Client: My target is a head-tail adaptor protein from Burkholderiales, possibly just one domain of it: MRLYGTSKLAKFAEAHPSSRGPLATWQLEVEEATWSGPDAVRARYLTAVVEPIRVVFNIKDLYKIDVTTRFERGVLLVENVWAVTLAPALRRSANSAAMGSRA

The starting nanobody is: QVQLQESGGGLVQPGGSLRLSCSASGSIDDDDRVGWYRQALGKQRELVANIVVDIFIDYIDSVKGRFTISRDNAKNMVYLQMNSLKPEDTAVYFCNAELYEPGGTPSSYNYWGQGTQVTVSS

A model of the two together, with the target as the first chain:
């Protein structure tokens, strides 16, 4: 697949150095993959939330990657990358995630 | 943080054209989603068009083939070329940018301009 939005991976890895290896592995796997549709993603990423034009990948239960998919064009776009919060007892406050518009 | 300023709205006859411009005061990355929304009187704000890295370009069906979104990253500008304007295109048009800021939850923020009025009337 052709992966776009990779500057967001780089920015996140700079802010979260422990994510650098796992995110680099994920990026390489996506770039080498030949997914024809959502079912191919589900088959390889059992913990991913998969929708027709959207996938949220779960990376080692530590990181999430929100991706827009266009399987007919063989392209993916990284929309967001964030760290999974620890158990609720460790959270100080929950802010609503700001999600961009997706056509 | 970014501030957005729209310009280029006005009164135009059906079949006419307008070009909306949006200037940003601050950095917008090519990977950040930018776009145009509109709000007609008594209606909810709706997406018109958005663009990321000049590859992911989406339009609402009612404007497809008539409107063209583009961006000039060197000038920090976003444009909406509106051709073959119809009375139903009458609305306030808002520029939007969704910026990525790592290190928090949420890690993405929406920024809006003040809007520019487009009126299509005979």
């Amino acid at each position: 697949m052709r992966l776009y939005g990779t500057s967001k991976l780089a920015k996140f890895a700079e802010a979260h150095p422990s994510s650098r290896g796992p995110l680099a592995t994920w990026q390489l796997e996506v770039e080498e993959a030949t997914w024809s549709g959502p079912d191919a993603v589900r088959a390889r990423y059992l913990t991913a939330v998969v929708e027709p034009i959207r996938v949220v990948f779960n990376i080692k239960d530590l990181y999430k990657i929100d991706v827009t998919t266009r399987f007919e064009r063989g392209v993916l776009l990284v929309e967001n990358v964030w760290a999974v919060t620890l158990a609720p007892a460790l959270r100080r406050s929950a802010n609503s995630a700001a999600m961009g518009s997706r056509a | 943080q970014v501030q957005l300023q729209e310009s280029g709205g006005g009164l135009v006859q059906p079949g006419g054209s307008l070009r909306l411009s949006c200037s940003a005061s601050g950095s917008i990355d090519d990977d950040d989603r930018v776009g145009w929304y509109r709000q007609a009187l008594g209606k909810q704000r709706e997406l018109v068009a958005n663009i990321v890295v000049d590859i992911f370009i989406d339009y609402i069906d009612s404007v497809k083939g008539r409107f063209t979104i583009s961006r000039d990253n060197a000038k920090n500008m976003v444009y909406l070329q509106m051709n073959s304007l119809k009375p139903e295109d009458t609305a306030v048009y808002f520029c939007n940018a969704e910026l990525y800021e790592p290190g928090g939850t949420p890690s993405s923020y929406n920024y809006w301009g003040q809007g520019t009025q487009v009126t299509v009337s005979s």

Where does it sit?

Consultant: It covers the target's helix around K8 and K11, the strands bearing Y4, R70 and V75 to V81, and a stretch near the C-terminus. Numbering is sequential along each chain, without an antibody scheme. All structures and binding effects here are computed, not measured, and may be mistaken.

Client: What does G103Y do? That CDR3 glycine has no steady contact with the target.

Consultant: Predicted affinity is about the same. The tyrosine rests on target A15 and the pose shifts, apparently for little gain. The starting sequence remains the working design.

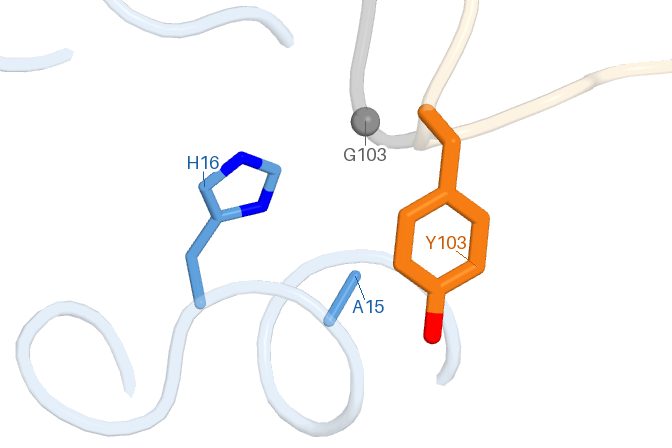
G103Y near target A15 and H16, with the old side chain gray, the new one orange and target residues blue. Throughout, dashed lines are the polar contacts of just the one model drawn; the discussion ignores those that don't recur across predictions.

Client: And D29E with D31E, in CDR1? D29 hydrogen-bonds to target S7 and forms a salt bridge with K11, while D31 contacts G5, S7 and K8.

Consultant: Predicted affinity hardly moves, so neither is kept. E29 retains the salt bridge but lets go of S7, and E31 adds hydrogen bonds to the target backbone at G5 and T6. This helix end seems to accommodate longer acids without rewarding them.

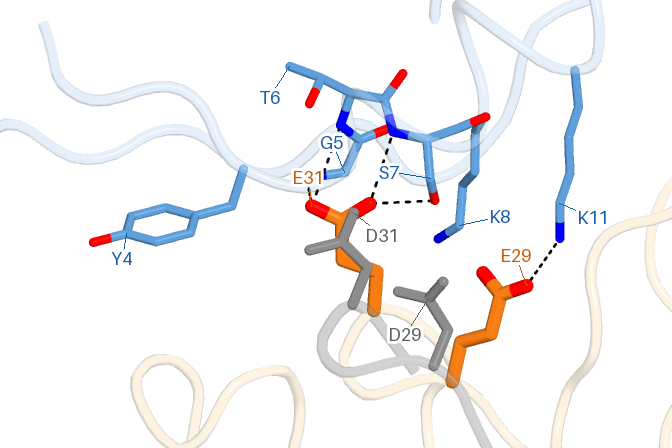
D29E and D31E beside target G5, T6, S7, K8 and K11.

Client: V53 in CDR2 lies against target Y4. What about V53I?

Consultant: The working design stands, with predicted affinity essentially unchanged. Isoleucine meets the same ring, and binder D31 loses its hydrogen bond to the backbone of target S7.

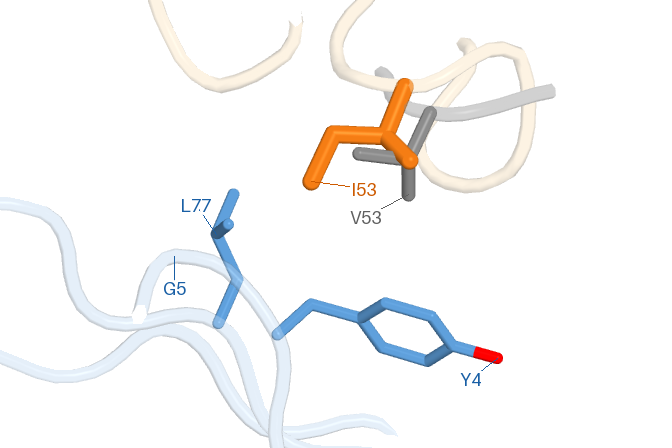
V53I with target Y4, G5 and L77.

Client: How about F56Y with D58T? In CDR2, F56 nestles among target Y4, R70, V75, L76 and L77, and D58 forms a salt bridge with R70.

Consultant: That pair is predicted to impair binding severely and is dropped. Y56 hydrogen-bonds to the backbone of L77 but leaves Y4 and L76, while T58 holds no steady contact. The pose shifts, and binder I55 loses its backbone hydrogen bond to target R73. The hydroxyl may fit poorly in this largely nonpolar patch, though either substitution could be responsible.

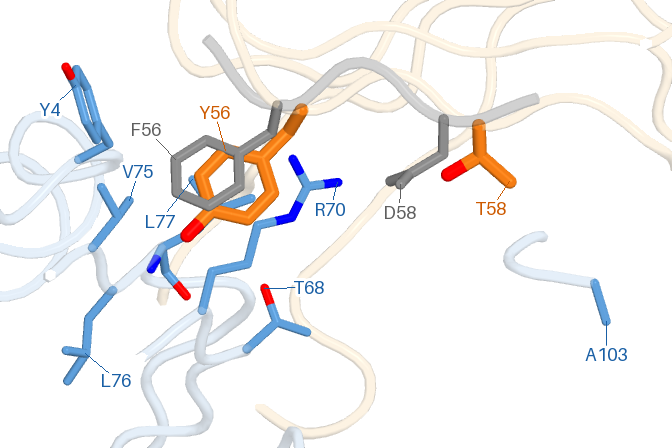
F56Y and D58T among target Y4, R70, V75, L76 and L77.

Client: Y100 in CDR3 packs against target K8, K11, N80 and V81, and hydrogen-bonds to the V81 backbone. What happens with Y100M?

Consultant: Predicted affinity falls, so tyrosine stays. Methionine touches only K8 and V81. In the shifted pose, binder P102 leaves target K11 and F12, although binder P106 reaches target W82. A flexible chain probably cannot replace both a broad ring and its hydroxyl.

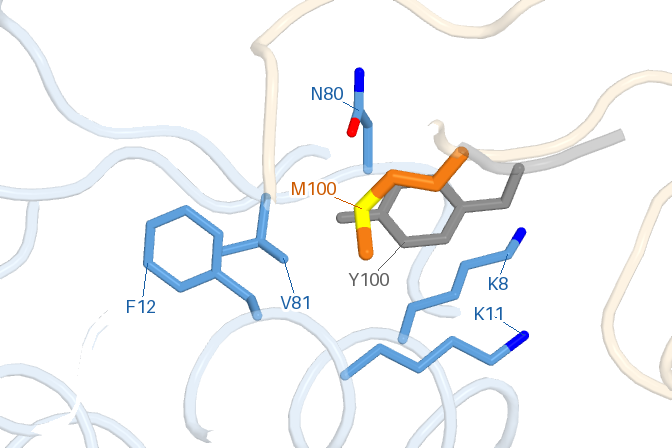
Y100M amid target K8, K11, F12, N80 and V81.

Client: What about D31N with I55V? D31 sits by target G5, S7 and K8. I55 touches Y4, and its backbone hydrogen-bonds to R73.

Consultant: Predicted affinity holds level, and the variant is set aside. N31 still contacts those target residues, and V55 preserves both of isoleucine's interactions. This suggests that position 31 can do without a charge.

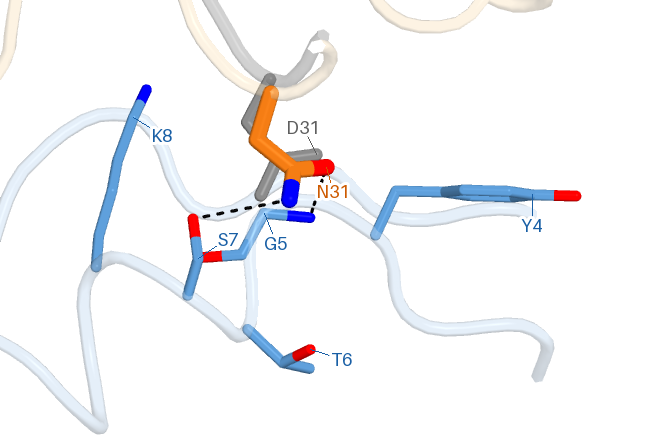
D31N beside target G5, S7 and K8.

Client: And Y109T, at a CDR3 position with no stable target contact?

Consultant: There is no real change in predicted affinity. Threonine finds no lasting partner either, and Y109 stays.

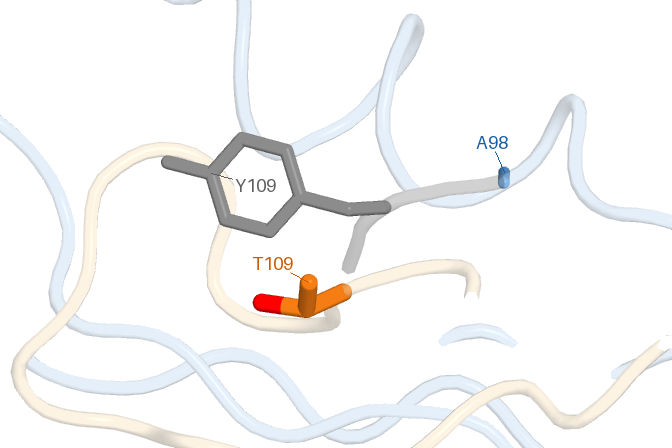
Y109T with target A98.

Client: What of G103R with S108G, both in CDR3? G103 has no steady partner, and S108 only grazes target N80.

Consultant: Predicted affinity stays about where it is, so neither carries forward. The pose shifts: R103 rests on target A15 and hydrogen-bonds to its backbone, G108 brushes R91 and R92, and binder P106 meets target W82. As with G103Y, reaching A15 brings no evident benefit.

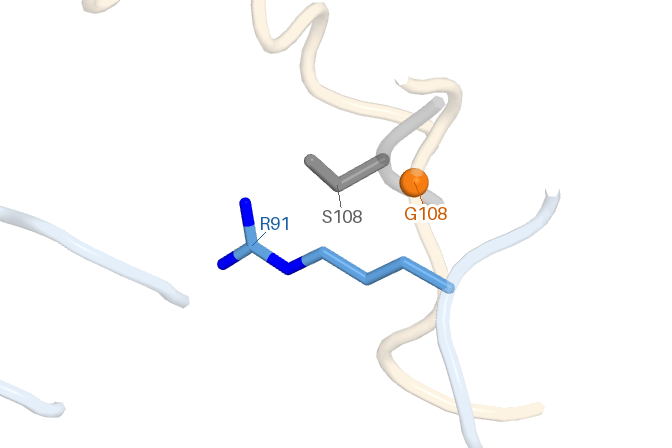
S108G near target R91, with the old binder laid onto the new pose.

Client: What does F56I do to the packing against target Y4, R70 and V75 to L77?

Consultant: It is predicted to impair binding, and F56 is retained. Isoleucine reaches only L77. Being hydrophobic is apparently not enough; the patch seems to need phenylalanine's size and flat shape.

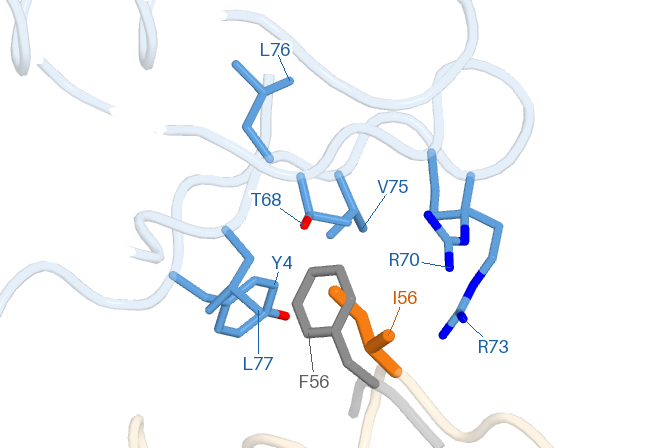
F56I among target Y4, R70, V75, L76 and L77.

Client: And I55Y with D58N? I55 contacts target Y4 and R73, and D58 has its salt bridge to R70.

Consultant: Predicted affinity rises, and this variant becomes the working design. With the pose shifted, Y55 spreads across Y4, R73 and V75. N58 hydrogen-bonds to R70 and the backbone of target S101, and packs against R102 and A103. Broader contact plausibly outweighs the lost salt bridge, but I cannot divide the credit between the substitutions.

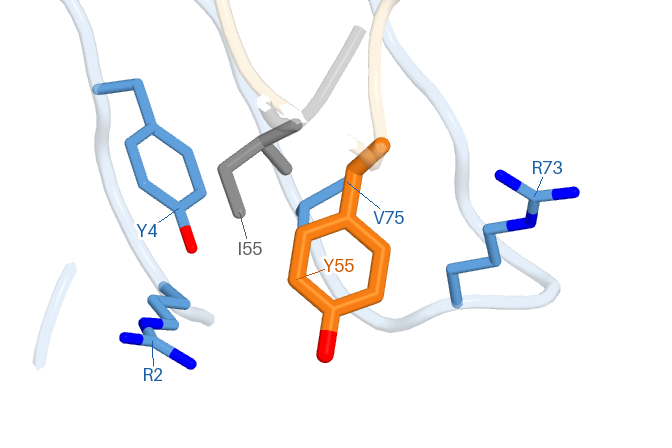
I55Y beside target R2, Y4, R73 and V75.

Client: From there, what about Y55K with Y100R? Y55 covers target Y4, R73 and V75, while Y100 contacts K8, K11, N80 and the V81 backbone.

Consultant: Predicted affinity decreases sharply, and both tyrosines stay. The model cannot place this variant reliably, so its contacts are unknown. Losing the rings could hurt, as could putting positive charges near the target's R73, K8 and K11.

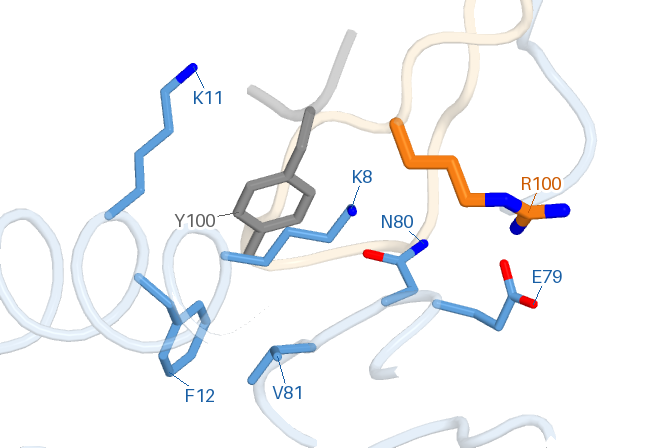
Y100R with target K8, K11, N80 and V81.

Client: D29 still has its salt bridge with target K11. How does D29T fare?

Consultant: Predicted affinity is little changed, and D29 remains. Threonine merely skims target S7, so the salt bridge appears to contribute little.

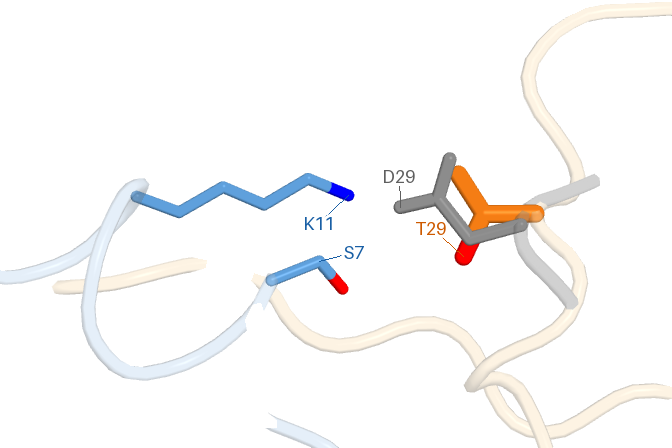
D29T near target S7 and K11.

Client: And Y100D, replacing the ring that lies against target K8, K11 and N80 and hydrogen-bonds to V81?

Consultant: Predicted affinity falls steeply, and the variant is discarded. Aspartate touches only K11, the pose moves, and binder D31 loses hydrogen bonds to target T6 and S7. Despite the nearby lysines, an acid seems a poor replacement for tyrosine's reach and packing, which methionine also fails to reproduce.

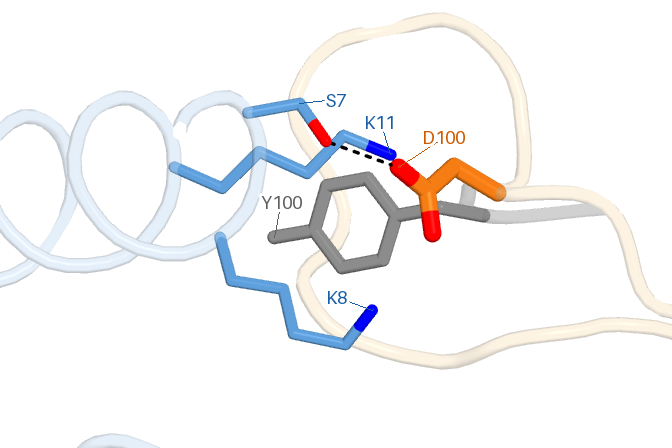
Y100D near target S7, K8 and K11, with the old binder laid onto the new pose.

Client: P102 in CDR3 leans on target K11, F12 and A15. What about P102A?

Consultant: It is predicted to leave binding much the same and is not adopted. Alanine still touches K11 and F12, so the proline ring seems dispensable. Binder D29 gains a hydrogen bond to target S7, while binder D31 loses those to the backbone of G5 and T6.

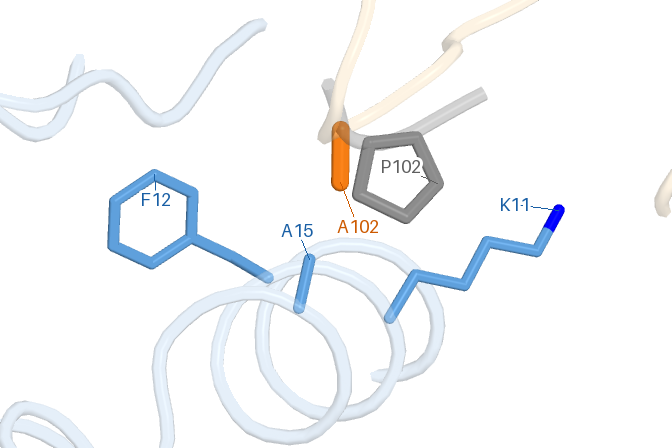
P102A against target K11, F12 and A15.

Client: S108 has no steady target contact in the working design. What does S108L do?

Consultant: It is predicted to improve binding and is carried forward. Leucine packs against target N80 and R92, and its backbone hydrogen-bonds to those of R91 and S93. Binder Y100 regains its packing on V81. Binder E98 forms a salt bridge with R92, though it also nears the like-charged target E79. The larger side chain may help settle the target's loop against CDR3.

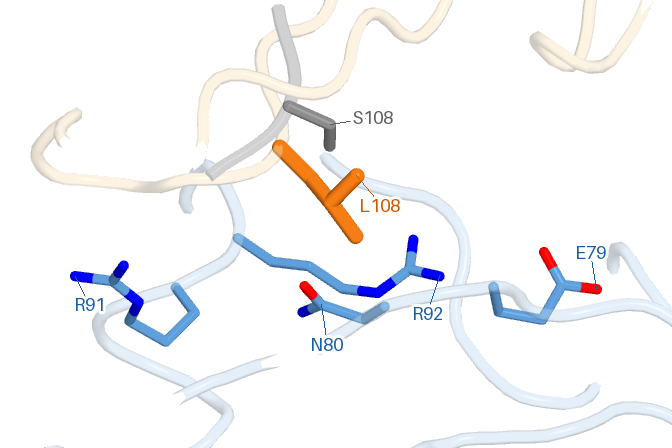
S108L with target E79, N80, R91 and R92.

Client: And V53N, replacing the valine that rests on target Y4?

Consultant: Predicted affinity increases, making this the working design. Asparagine scarcely reaches Y4, and the pose shifts. Binder E98 loses its salt bridge to target R92, and binder T105 and P106 come off target L90 and S93. These contacts do not explain the gain.

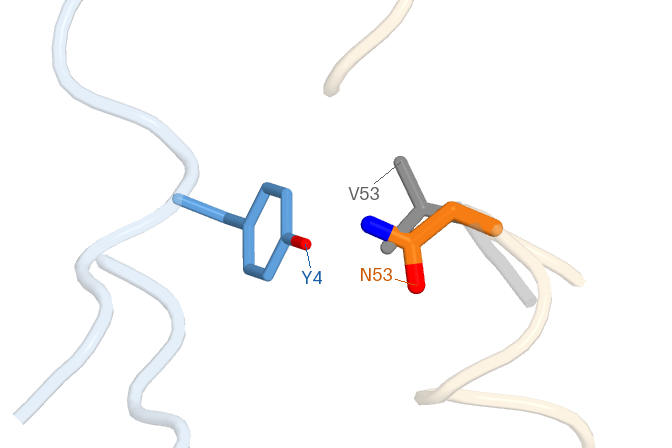
V53N beside target Y4.

Client: Which design is best overall?

Consultant: The one combining V53N, I55Y, D58N and S108L, whose predicted affinity is far above that of the start: QVQLQESGGGLVQPGGSLRLSCSASGSIDDDDRVGWYRQALGKQRELVANIVNDYFINYIDSVKGRFTISRDNAKNMVYLQMNSLKPEDTAVYFCNAELYEPGGTPSLYNYWGQGTQVTVSS

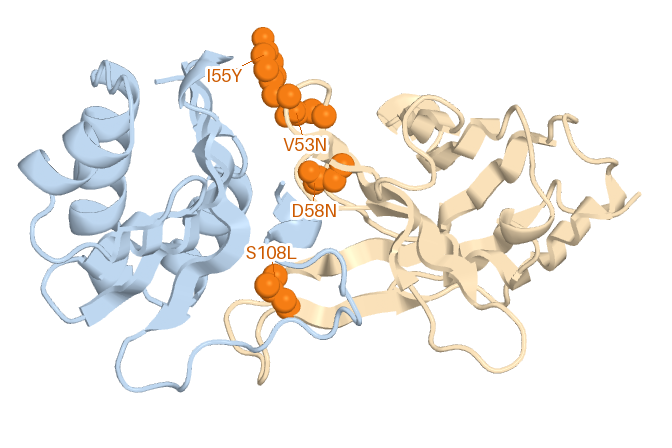
The final complex, with the target pale blue, the binder pale orange and side chains that differ from the start as orange spheres.

Client: So what does this target want from a binder?

Consultant: The predictions favor two aromatic anchors: F56 on the target's strands around Y4, V75 and L77, and Y100 between the target's K8, K11 and V81. Around them, they favor tyrosine at 55 together with asparagine at 58, leucine at 108 against target N80, and asparagine at 53 for reasons that remain unclear. Binder R33 pairs with target E79 in both the starting and final models, although no variant tests it.

Position 31 accepts the acids and the amide tried, and positions 29, 102, 103 and 109 appear tolerant. The predictions argue against trading either anchor for a smaller, nonaromatic side chain, and against the pairs F56Y with D58T and Y55K with Y100R.